Redesigning an antibody Fv against an ArsR family transcriptional regulator

Target, an ArsR family transcriptional regulator from Halobacteria (possibly one domain of it): MSTSETVTSDTSPESGWEPVRELPPSAKLVAKVLEYNGSLTQSQLAEETLLPPRTVRYALSRLEEVGVVESRFSFADARKRIYSLTIE

Starting Fv, numbered sequentially along each chain (H: marks heavy-chain residues, L: light-chain residues, and target residues have no prefix): VH: QVQLKQSGAELMKPGASVKISCKATGYTFTNYYMEWVKQRPGHGLEWIGEIYPRLGLTNYNEKFKGKATLTADTSSNTAYMQLSSLTSEDSAVYYCAREGDDYDSPSDGDDFLFWGQGTSVTVSS VL: DIQLTQSPASLSASVGETVTITCRASGNINGYLAWYQQKQGKSPQLLVYNANFLADGVPSRFSGSGSGTQYSLKINSLQPEDFGNYYCQHYKAPPLTFGGGTKLELK

Computed backbone of the complex, before any changes:
């Protein structure tokens, strides 16, 4: 089972992920970091991606436009947005 | 305390260039975008552009490409804006501003939280 | 590029009145909007960020609201120090454009 690339069951490229395919590398990186971490603030995303803060803001804007990312206000600090994927 | 201190007023002739400084104190200069804004009487506030001092990364309003050049000197914690080929349309007050962050302010770091005092540039006719 | 249309351009009101200023974006800015106050001869000061959160030290008579493309700033029970100019600005992505401004004058 293990060693074969056939195990990679890309049986269903996520249809929710399809809009990300054509986005800039920074947006792809932000999306993947969110997939790994679940949800993060904008400052945490800048820290995790090592991207400049405005680059993170722009990447999030692009991901929000295509419906892949959403935000909510943090329970711990209702003034801060927390970002997460809307897709699997 | 965050402070942005801008250079003094400038009286300039058409065709000249001017360089306005914005000295930052009270925070880590390289960690935040510095924003630049133009204000002419009757024209409100116009965003010129921004610079990320750590990388020298800039974004410009298309209207100001070729007019404004943004630089930063990380050794002196000073941002600069040069305006070239001055005309009467360039007569205005120019501000630098720093974005907020979620360590000093609850914002996401995208609003213009701290502003310099403004630098008046007058281009004679 | 996203443009912001601010209305009214000017407004006369009396102390104690409640006023509302609106800001309409040409595209969805998803709450990435700030409001600034500028008094004559002074730098702008942040009032509201993320559409509806007050900056530190801003009186609670100010409130922001809105989503998508429609936003407003409400000032309850105007005080003498509230007269001046007000600007909205979006920061969804560069260029970070401002609205045209609203001059709030004592009637």
């Amino acid at each position: 089972m293990s060693t074969s690339e056939t195990v990679t069951s890309d049986t269903s490229p996520e249809s929710g992920w399809e809009p990300v395919r054509e986005l800039p590398p920074s947006a792809k990186l932000v999306a993947k970091v969110l997939e790994y971490n679940g949800s993060l603030t904008q400052s945490q995303l800048a820290e995790e991606t090592l991207l400049p803060p405005r680059t993170v803001r722009y990447a999030l804007s692009r991901l929000e436009e295509v419906g892949v990312v959403e935000s909510r206000f943090s329970f711990a600090d209702a003034r801060k947005r927390i970002y997460s994927l809307t897709i699997e | 305390q965050v402070q942005l201190k801008q250079s003094g007023a400038e009286l300039m002739k058409p065709g000249a260039s001017v360089k306005i400084s914005c000295k930052a104190t009270g925070y880590t200069f390289t960690n935040y975008y510095m924003e630049w804004v133009k204000q002419r009487p009757g024209h409100g506030l116009e965003w010129i552009g921004e610079i990320y001092p750590r990388l020298g990364l800039t974004n410009y309003n298309e209207k100001f490409k070729g007019k404004a050049t943004l630089t930063a000197d990380t050794s002196s914690n000073t941002a600069y804006m040069q305006l070239s080929s001055l005309t009467s349309e360039d007569s205005a007050v120019y501000y630098c501003a720093r974005e907020g962050d979620d360590y000093d302010s609850p914002s996401d770091g995208d609003d213009f939280l701290f502003w310099g005092q403004g630098t008046s540039v007058t281009v004679s006719s | 590029d996203i443009q912001l249309t601010q209305s009214p351009a000017s407004l006369s009101a009396s102390v104690g009145e409640t006023v509302t200023i609106t800001c309409r974006a040409s595209g969805n800015i998803n709450g990435y909007l700030a409001w600034y106050q500028q008094k004559q001869g002074k730098s702008p000061q942040l009032l509201v960020y993320n559409a509806n959160f007050l900056a530190d030290g801003v009186p609670s008579r100010f409130s922001g609201s809105g989503s998508g493309t429609q936003y407003s700033l409400k000032i309850n029970s105007l005080q003498p120090e509230d007269f001046g100019n007000y600007y909205c600005q979006h920061y969804k992505a560069p260029p970070l454009t401002f609205g045209g401004g609203t001059k709030l004058e004592l009637k």

All structures and binding effects described here were predicted by computation, and none was measured.

Candidate 1. Replacing H:tyrosine 33 with arginine and H:aspartate 110 with serine was expected to reduce affinity sharply relative to the starting Fv, which remained the parent. H:Tyr33 in CDR-H1 had packed against the target's helical Arg54. H:Asp110 in CDR-H3 had formed a salt bridge with that arginine, hydrogen-bonded to Gln42 and touched Arg57. No reliable pose emerged, plausibly because the pair added positive charge and removed negative charge beside Arg54.

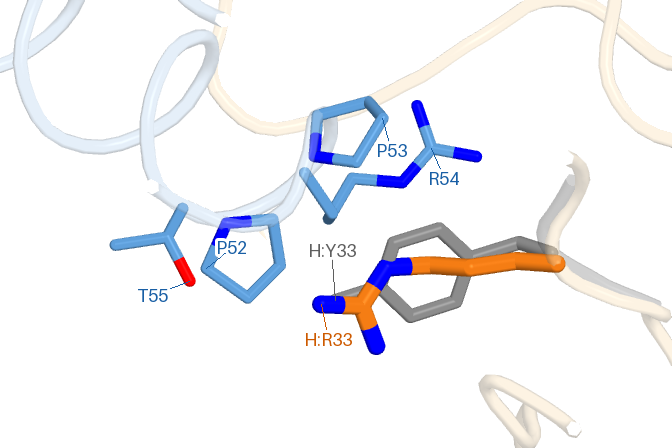
H:tyrosine 33 to arginine, overlaid on the parent's pose, with the old side chain gray, the new one orange and target Pro52, Pro53, Arg54 and Thr55 blue. Only one of the repeated predictions is pictured each time, with dashes for its possible hydrogen bonds; only those that persist from model to model count as bonds in the text.

Candidate 2. H:asparagine 31 to phenylalanine, in CDR-H1, was expected to reduce affinity and was dropped. The asparagine had made no stable contact with the target, and the candidate could not be placed with confidence, so the contacts offered no explanation.

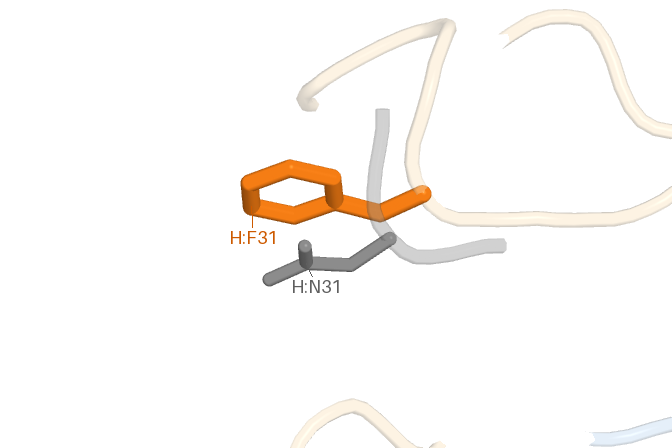
H:asparagine 31 to phenylalanine, with no target residue near enough to draw.

Candidate 3. With H:glutamate 99 to arginine and L:alanine 93 to serine, expected affinity fell steeply, and the parent stayed. H:Glu99 in CDR-H3 had formed a salt bridge with Arg54, whereas L:Ala93 in CDR-L3 had only grazed Tyr58 and Ser61. The new pose was uncertain. Reversing a charge next to Arg54 was the likelier cause, though it was not tested alone.

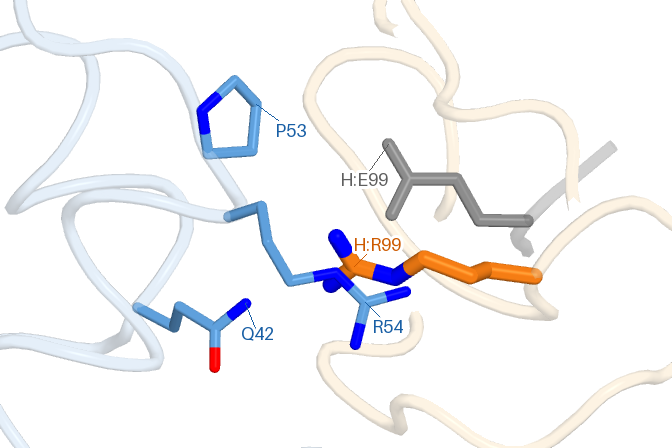
H:glutamate 99 to arginine near target Gln42, Pro53 and Arg54.

Candidate 4. H:glutamate 50 to serine and L:asparagine 30 to aspartate were together expected to reduce affinity greatly, and were discarded. H:Glu50 in CDR-H2 had been another salt-bridge partner of Arg54. L:Asn30 in CDR-L1 had hydrogen-bonded to Glu64 and, through its backbone, to Arg81. No dependable pose was found. Losing the salt bridge or placing an acid beside Glu64 could each have contributed.

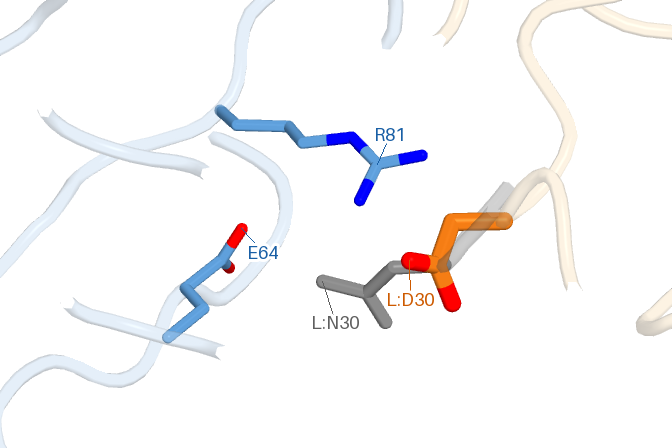
L:asparagine 30 to aspartate beside target Glu64 and Arg81.

Candidate 5. H:tyrosine 52 to proline, with L:asparagine 50 to arginine, lowered expected affinity and was not kept. The CDR-H2 tyrosine had packed against the target's Pro52 and Pro53, as aromatic rings often do with prolines; its replacement held no steady contact. In CDR-L2, L:Asn50 had brushed Arg79 and Arg81, while L:Arg50 hydrogen-bonded to the Arg79 backbone. The pose also changed, making the loss hard to assign.

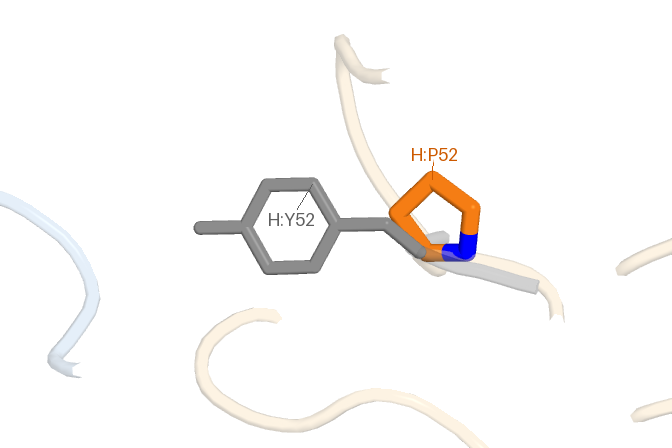
H:tyrosine 52 to proline, with the parent overlaid on the new pose and no target residue within drawing range.

Candidate 6. Combining H:glutamate 50 to asparagine with H:aspartate 110 to lysine was expected to reduce affinity severely, leaving the parent in place. Both acids had formed salt bridges with Arg54, and the candidate had no trustworthy pose. A neutral amide cannot balance arginine's charge, and the lysine probably faced repulsion from Arg54 and Arg57.

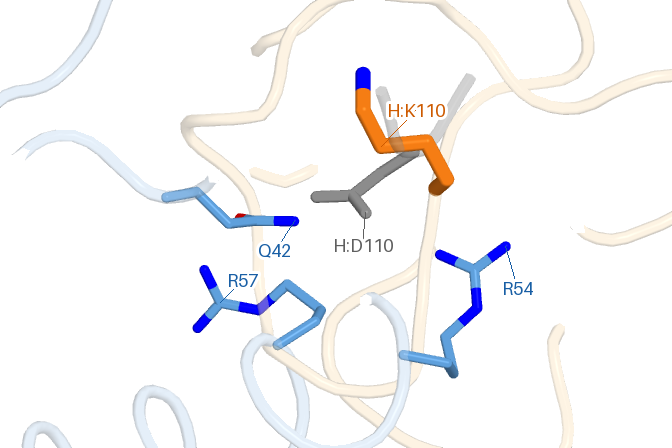
H:aspartate 110 to lysine, overlaid on the parent's pose, near target Gln42, Arg54 and Arg57.

Candidate 7. For L:lysine 92 to asparagine plus L:proline 94 to isoleucine, both in CDR-L3, a large reduction in affinity was expected, and neither was retained. L:Lys92 had packed against Ser61 and formed a salt bridge with Glu65, while L:Pro94 had rested on Tyr58. The candidate's placement was unreliable, perhaps because the loop lost both a complementary charge and proline's rigidity.

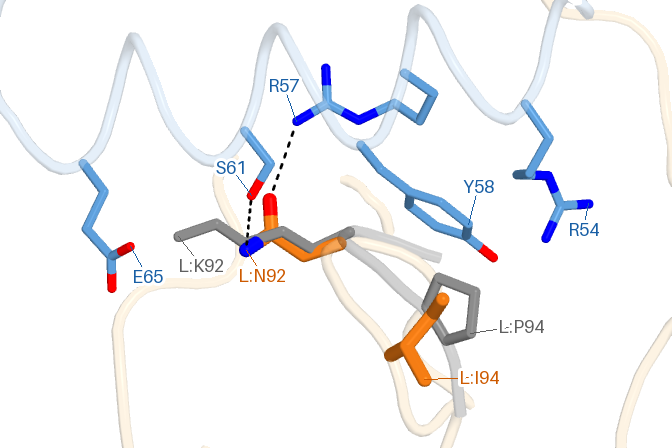
L:lysine 92 to asparagine and L:proline 94 to isoleucine, with target Arg54, Arg57, Tyr58, Ser61 and Glu65.

Candidate 8. L:tyrosine 32 to leucine and L:phenylalanine 53 to aspartate were jointly expected to reduce affinity markedly, so the parent stood. L:Tyr32 in CDR-L1 had hydrogen-bonded to Arg57, Glu64 and Tyr83 and packed against Arg57, Glu64 and Arg81. L:Phe53 in CDR-L2 had covered Phe73, Ala78 and Arg79. No convincing pose remained, possibly because leucine lacks a hydroxyl and aspartate suits nonpolar packing poorly.

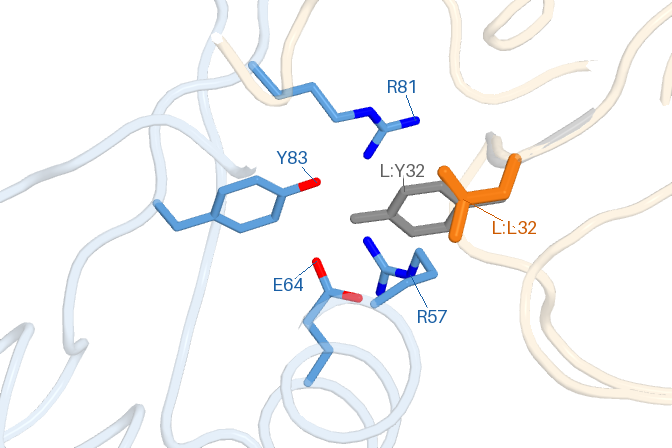
L:tyrosine 32 to leucine, overlaid on the parent's pose, among target Arg57, Glu64, Arg81 and Tyr83.

Candidate 9. L:alanine 93 to leucine was expected to enhance affinity, and this candidate became the parent. Where alanine had scarcely reached Tyr58 and Ser61, leucine packed against both and against Arg62. The larger nonpolar side chain apparently filled spare room along the target's helix, although H:Glu50 stopped packing against Arg54.

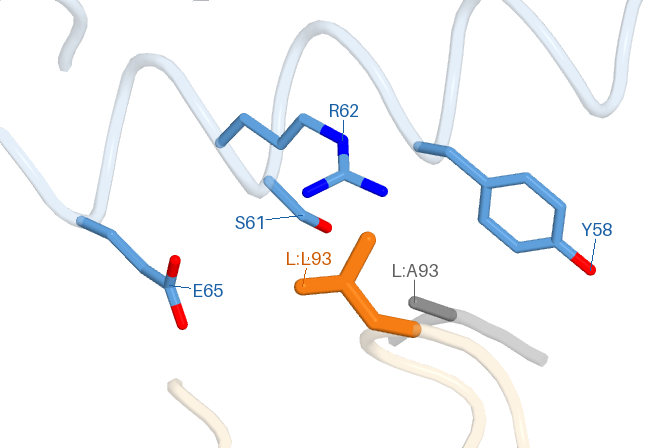
L:alanine 93 to leucine beside target Tyr58, Ser61, Arg62 and Glu65.

Candidate 10. L:leucine 93 to methionine left expected affinity essentially unchanged, and leucine was retained. Methionine packed against Ser61 and Arg62 but not Tyr58. Elsewhere, hydrogen bonds appeared from H:Tyr33 to Thr55 and from the L:Tyr91 backbone to Arg57, while H:Tyr52 lost its packing against Pro53. Nonpolar bulk seemed to matter more here than exact shape.

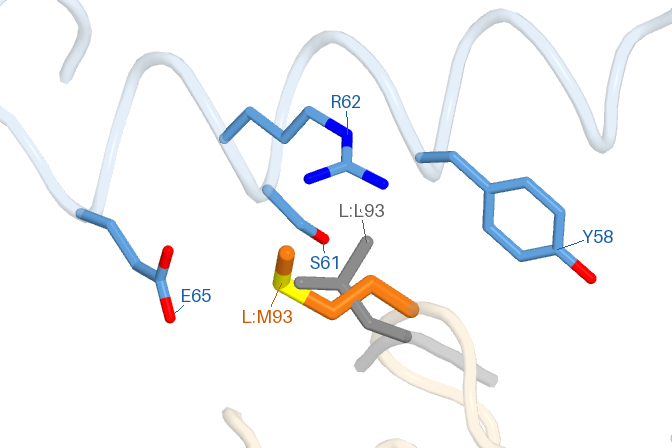
L:leucine 93 to methionine beside target Tyr58, Ser61, Arg62 and Glu65.

Candidate 11. H:tyrosine 103 to aspartate, together with L:leucine 93 to alanine, was expected to reduce affinity and was set aside. In CDR-H3, the tyrosine had packed against Ser43, but aspartate found no stable partner. L:Ala93 again only skimmed Tyr58 and Ser61, and L:Lys92 lost its packing and salt bridge with Glu65. Given candidate 9, the return to alanine probably explained at least part of the decline.

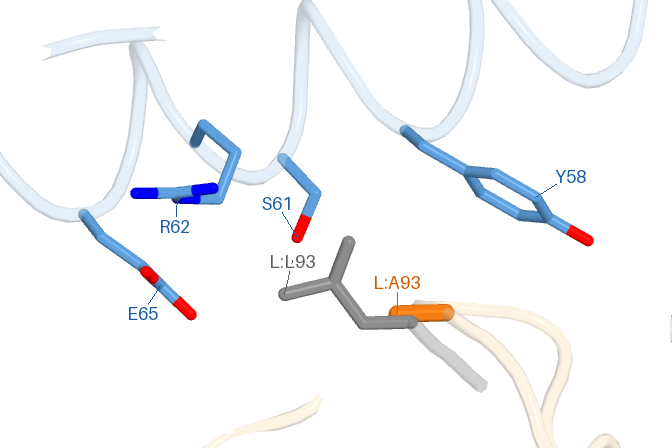
L:leucine 93 to alanine beside target Tyr58, Ser61, Arg62 and Glu65.

Candidate 12. H:tyrosine 103 to glutamate and L:asparagine 30 to phenylalanine were together expected to enhance affinity greatly, and both entered the new parent. H:Glu103 gave up the Ser43 packing and made no steady contact. L:Phe30 traded the hydrogen bond to Glu64 for packing against Glu64 and Glu65, keeping the backbone bond to Arg81. Elsewhere, H:Tyr33 hydrogen-bonded to the Arg54 backbone, H:Ser105 hydrogen-bonded to Lys80, and H:Glu50 packed against Arg54 again. The ring may have helped by covering the glutamates' methylene groups, but neither replacement was isolated.

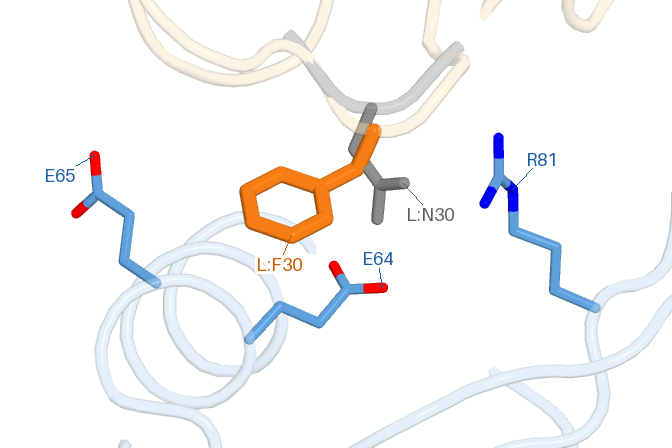
L:asparagine 30 to phenylalanine near target Glu64, Glu65 and Arg81.

Candidate 13. H:proline 106 to serine reduced expected affinity, so proline stayed. Neither residue touched the target steadily at this stage. Packing appeared between H:Tyr52 and Pro52 and between H:Asp102 and Lys80, but hydrogen bonds were lost from H:Tyr33 to the Arg54 backbone, H:Ser105 to Lys80 and the H:Ser107 backbone to Gln42. Proline may have helped hold CDR-H3 in shape.

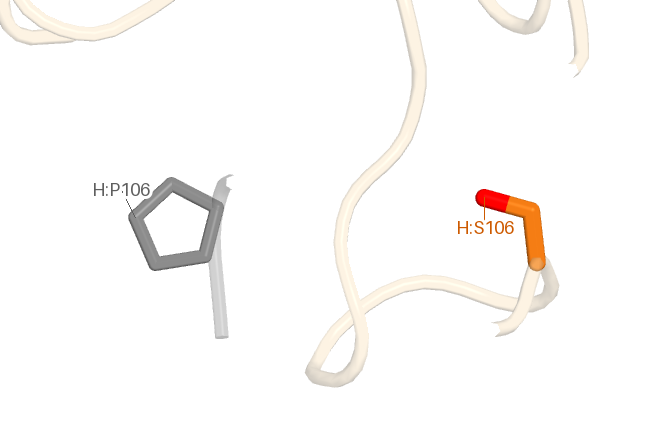
H:proline 106 to serine, with the parent overlaid on the new pose and no target residue close enough to show.

Candidate 14. H:aspartate 104 to serine with L:glycine 31 to lysine was expected to enhance affinity, and both were carried into the next parent. The CDR-H3 serine, like the aspartate, only brushed Lys80. The CDR-L1 lysine kept glycine's backbone hydrogen bond to Arg81. These unchanged contacts did not explain the gain or show which replacement mattered.

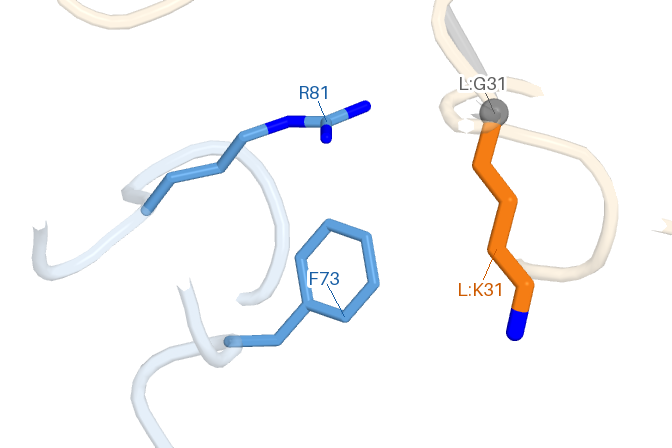
L:glycine 31 to lysine near target Phe73 and Arg81.

Candidate 15. L:tyrosine 32 to glutamine was expected to reduce affinity drastically and was rejected. Tyrosine's packing and its hydrogen bonds to Arg57, Glu64 and Tyr83 gave way to glancing contact with Ser61, Glu64, Arg81 and Tyr83. L:Phe30 lost its packing against Glu65, L:Asn50 lost its hydrogen bond to Arg81, and L:Lys92 moved its salt bridge from Glu65 to Glu64 while packing against Ser61. Together with the leucine in candidate 8, this suggested that the site needed both ring and hydroxyl.

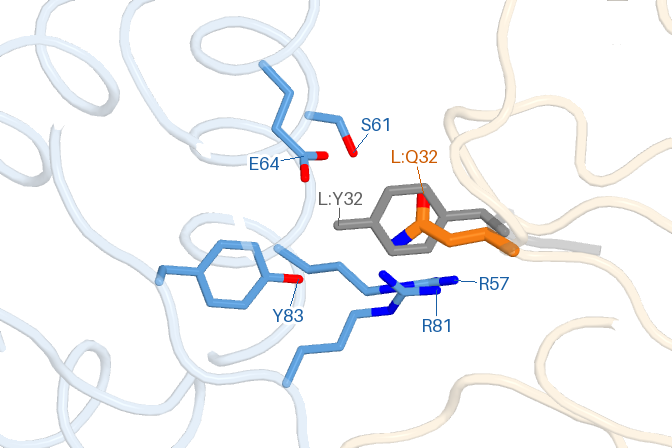
L:tyrosine 32 to glutamine among target Arg57, Ser61, Glu64, Arg81 and Tyr83.

Candidate 16. H:leucine 57 to isoleucine, in CDR-H2, made no appreciable difference to expected affinity, and the parent was kept. Both isomers packed against the target's Pro52, and the L:Tyr91 backbone gained a hydrogen bond to Arg57. This nonpolar contact apparently tolerated either branching pattern.

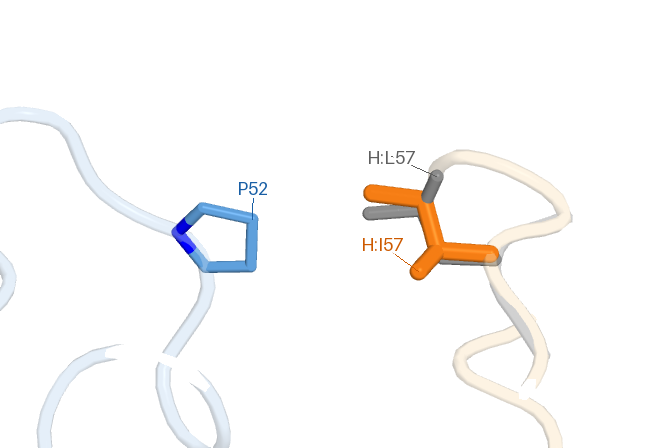
H:leucine 57 to isoleucine beside target Pro52.

The best design overall was candidate 14, which carried H:Glu103, H:Ser104, L:Phe30, L:Lys31 and L:Leu93. Its interface was predicted with confidence, and its expected affinity was far higher than that of the starting Fv.

Final Fv: VH: QVQLKQSGAELMKPGASVKISCKATGYTFTNYYMEWVKQRPGHGLEWIGEIYPRLGLTNYNEKFKGKATLTADTSSNTAYMQLSSLTSEDSAVYYCAREGDDESSPSDGDDFLFWGQGTSVTVSS VL: DIQLTQSPASLSASVGETVTITCRASGNIFKYLAWYQQKQGKSPQLLVYNANFLADGVPSRFSGSGSGTQYSLKINSLQPEDFGNYYCQHYKLPPLTFGGGTKLELK

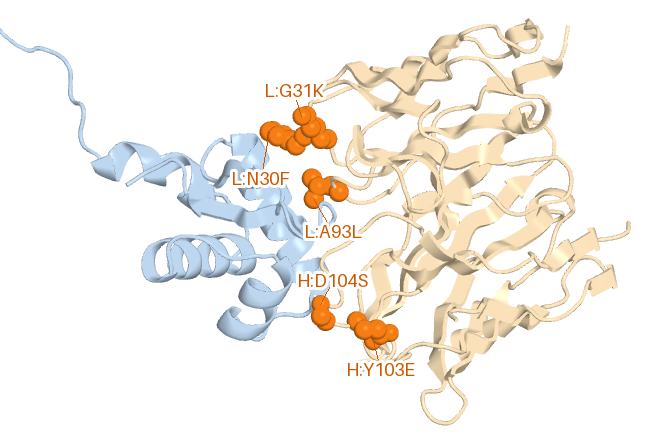
The whole final complex, with the target pale blue, the binder pale orange and side chains that differ from the start as orange spheres.

For this target, the predictions favored acids around Arg54, supplied by H:Glu35, H:Glu50, H:Glu99 and H:Asp110, with H:Tyr33 packing alongside. Every candidate that removed one of these acids was expected to bind far more weakly, although each carried two replacements. The clearest single requirement was tyrosine at L:32, between Arg57, Glu64, Arg81 and Tyr83.

Along the target's helix, the predictions favored leucine or methionine at L:93, against Ser61 and Arg62. Paired replacements gave weaker support to phenylalanine at L:30 over Glu64 and Glu65, lysine at L:92 opposite Glu65, and proline at L:94 on Tyr58. The same caution applied to the aromatic rings of H:Tyr52 on Pro53 and L:Phe53 on Phe73 and Ala78. Either leucine or isoleucine at H:57 suited Pro52.

The predictions argued for avoiding positive charge near Arg54 and Arg57, a small side chain at L:93, loss of the L:32 tyrosine and, less certainly, an acid facing Glu64. They also disfavored serine at H:106 and phenylalanine at H:31, where the residues replaced had no steady contact with the target.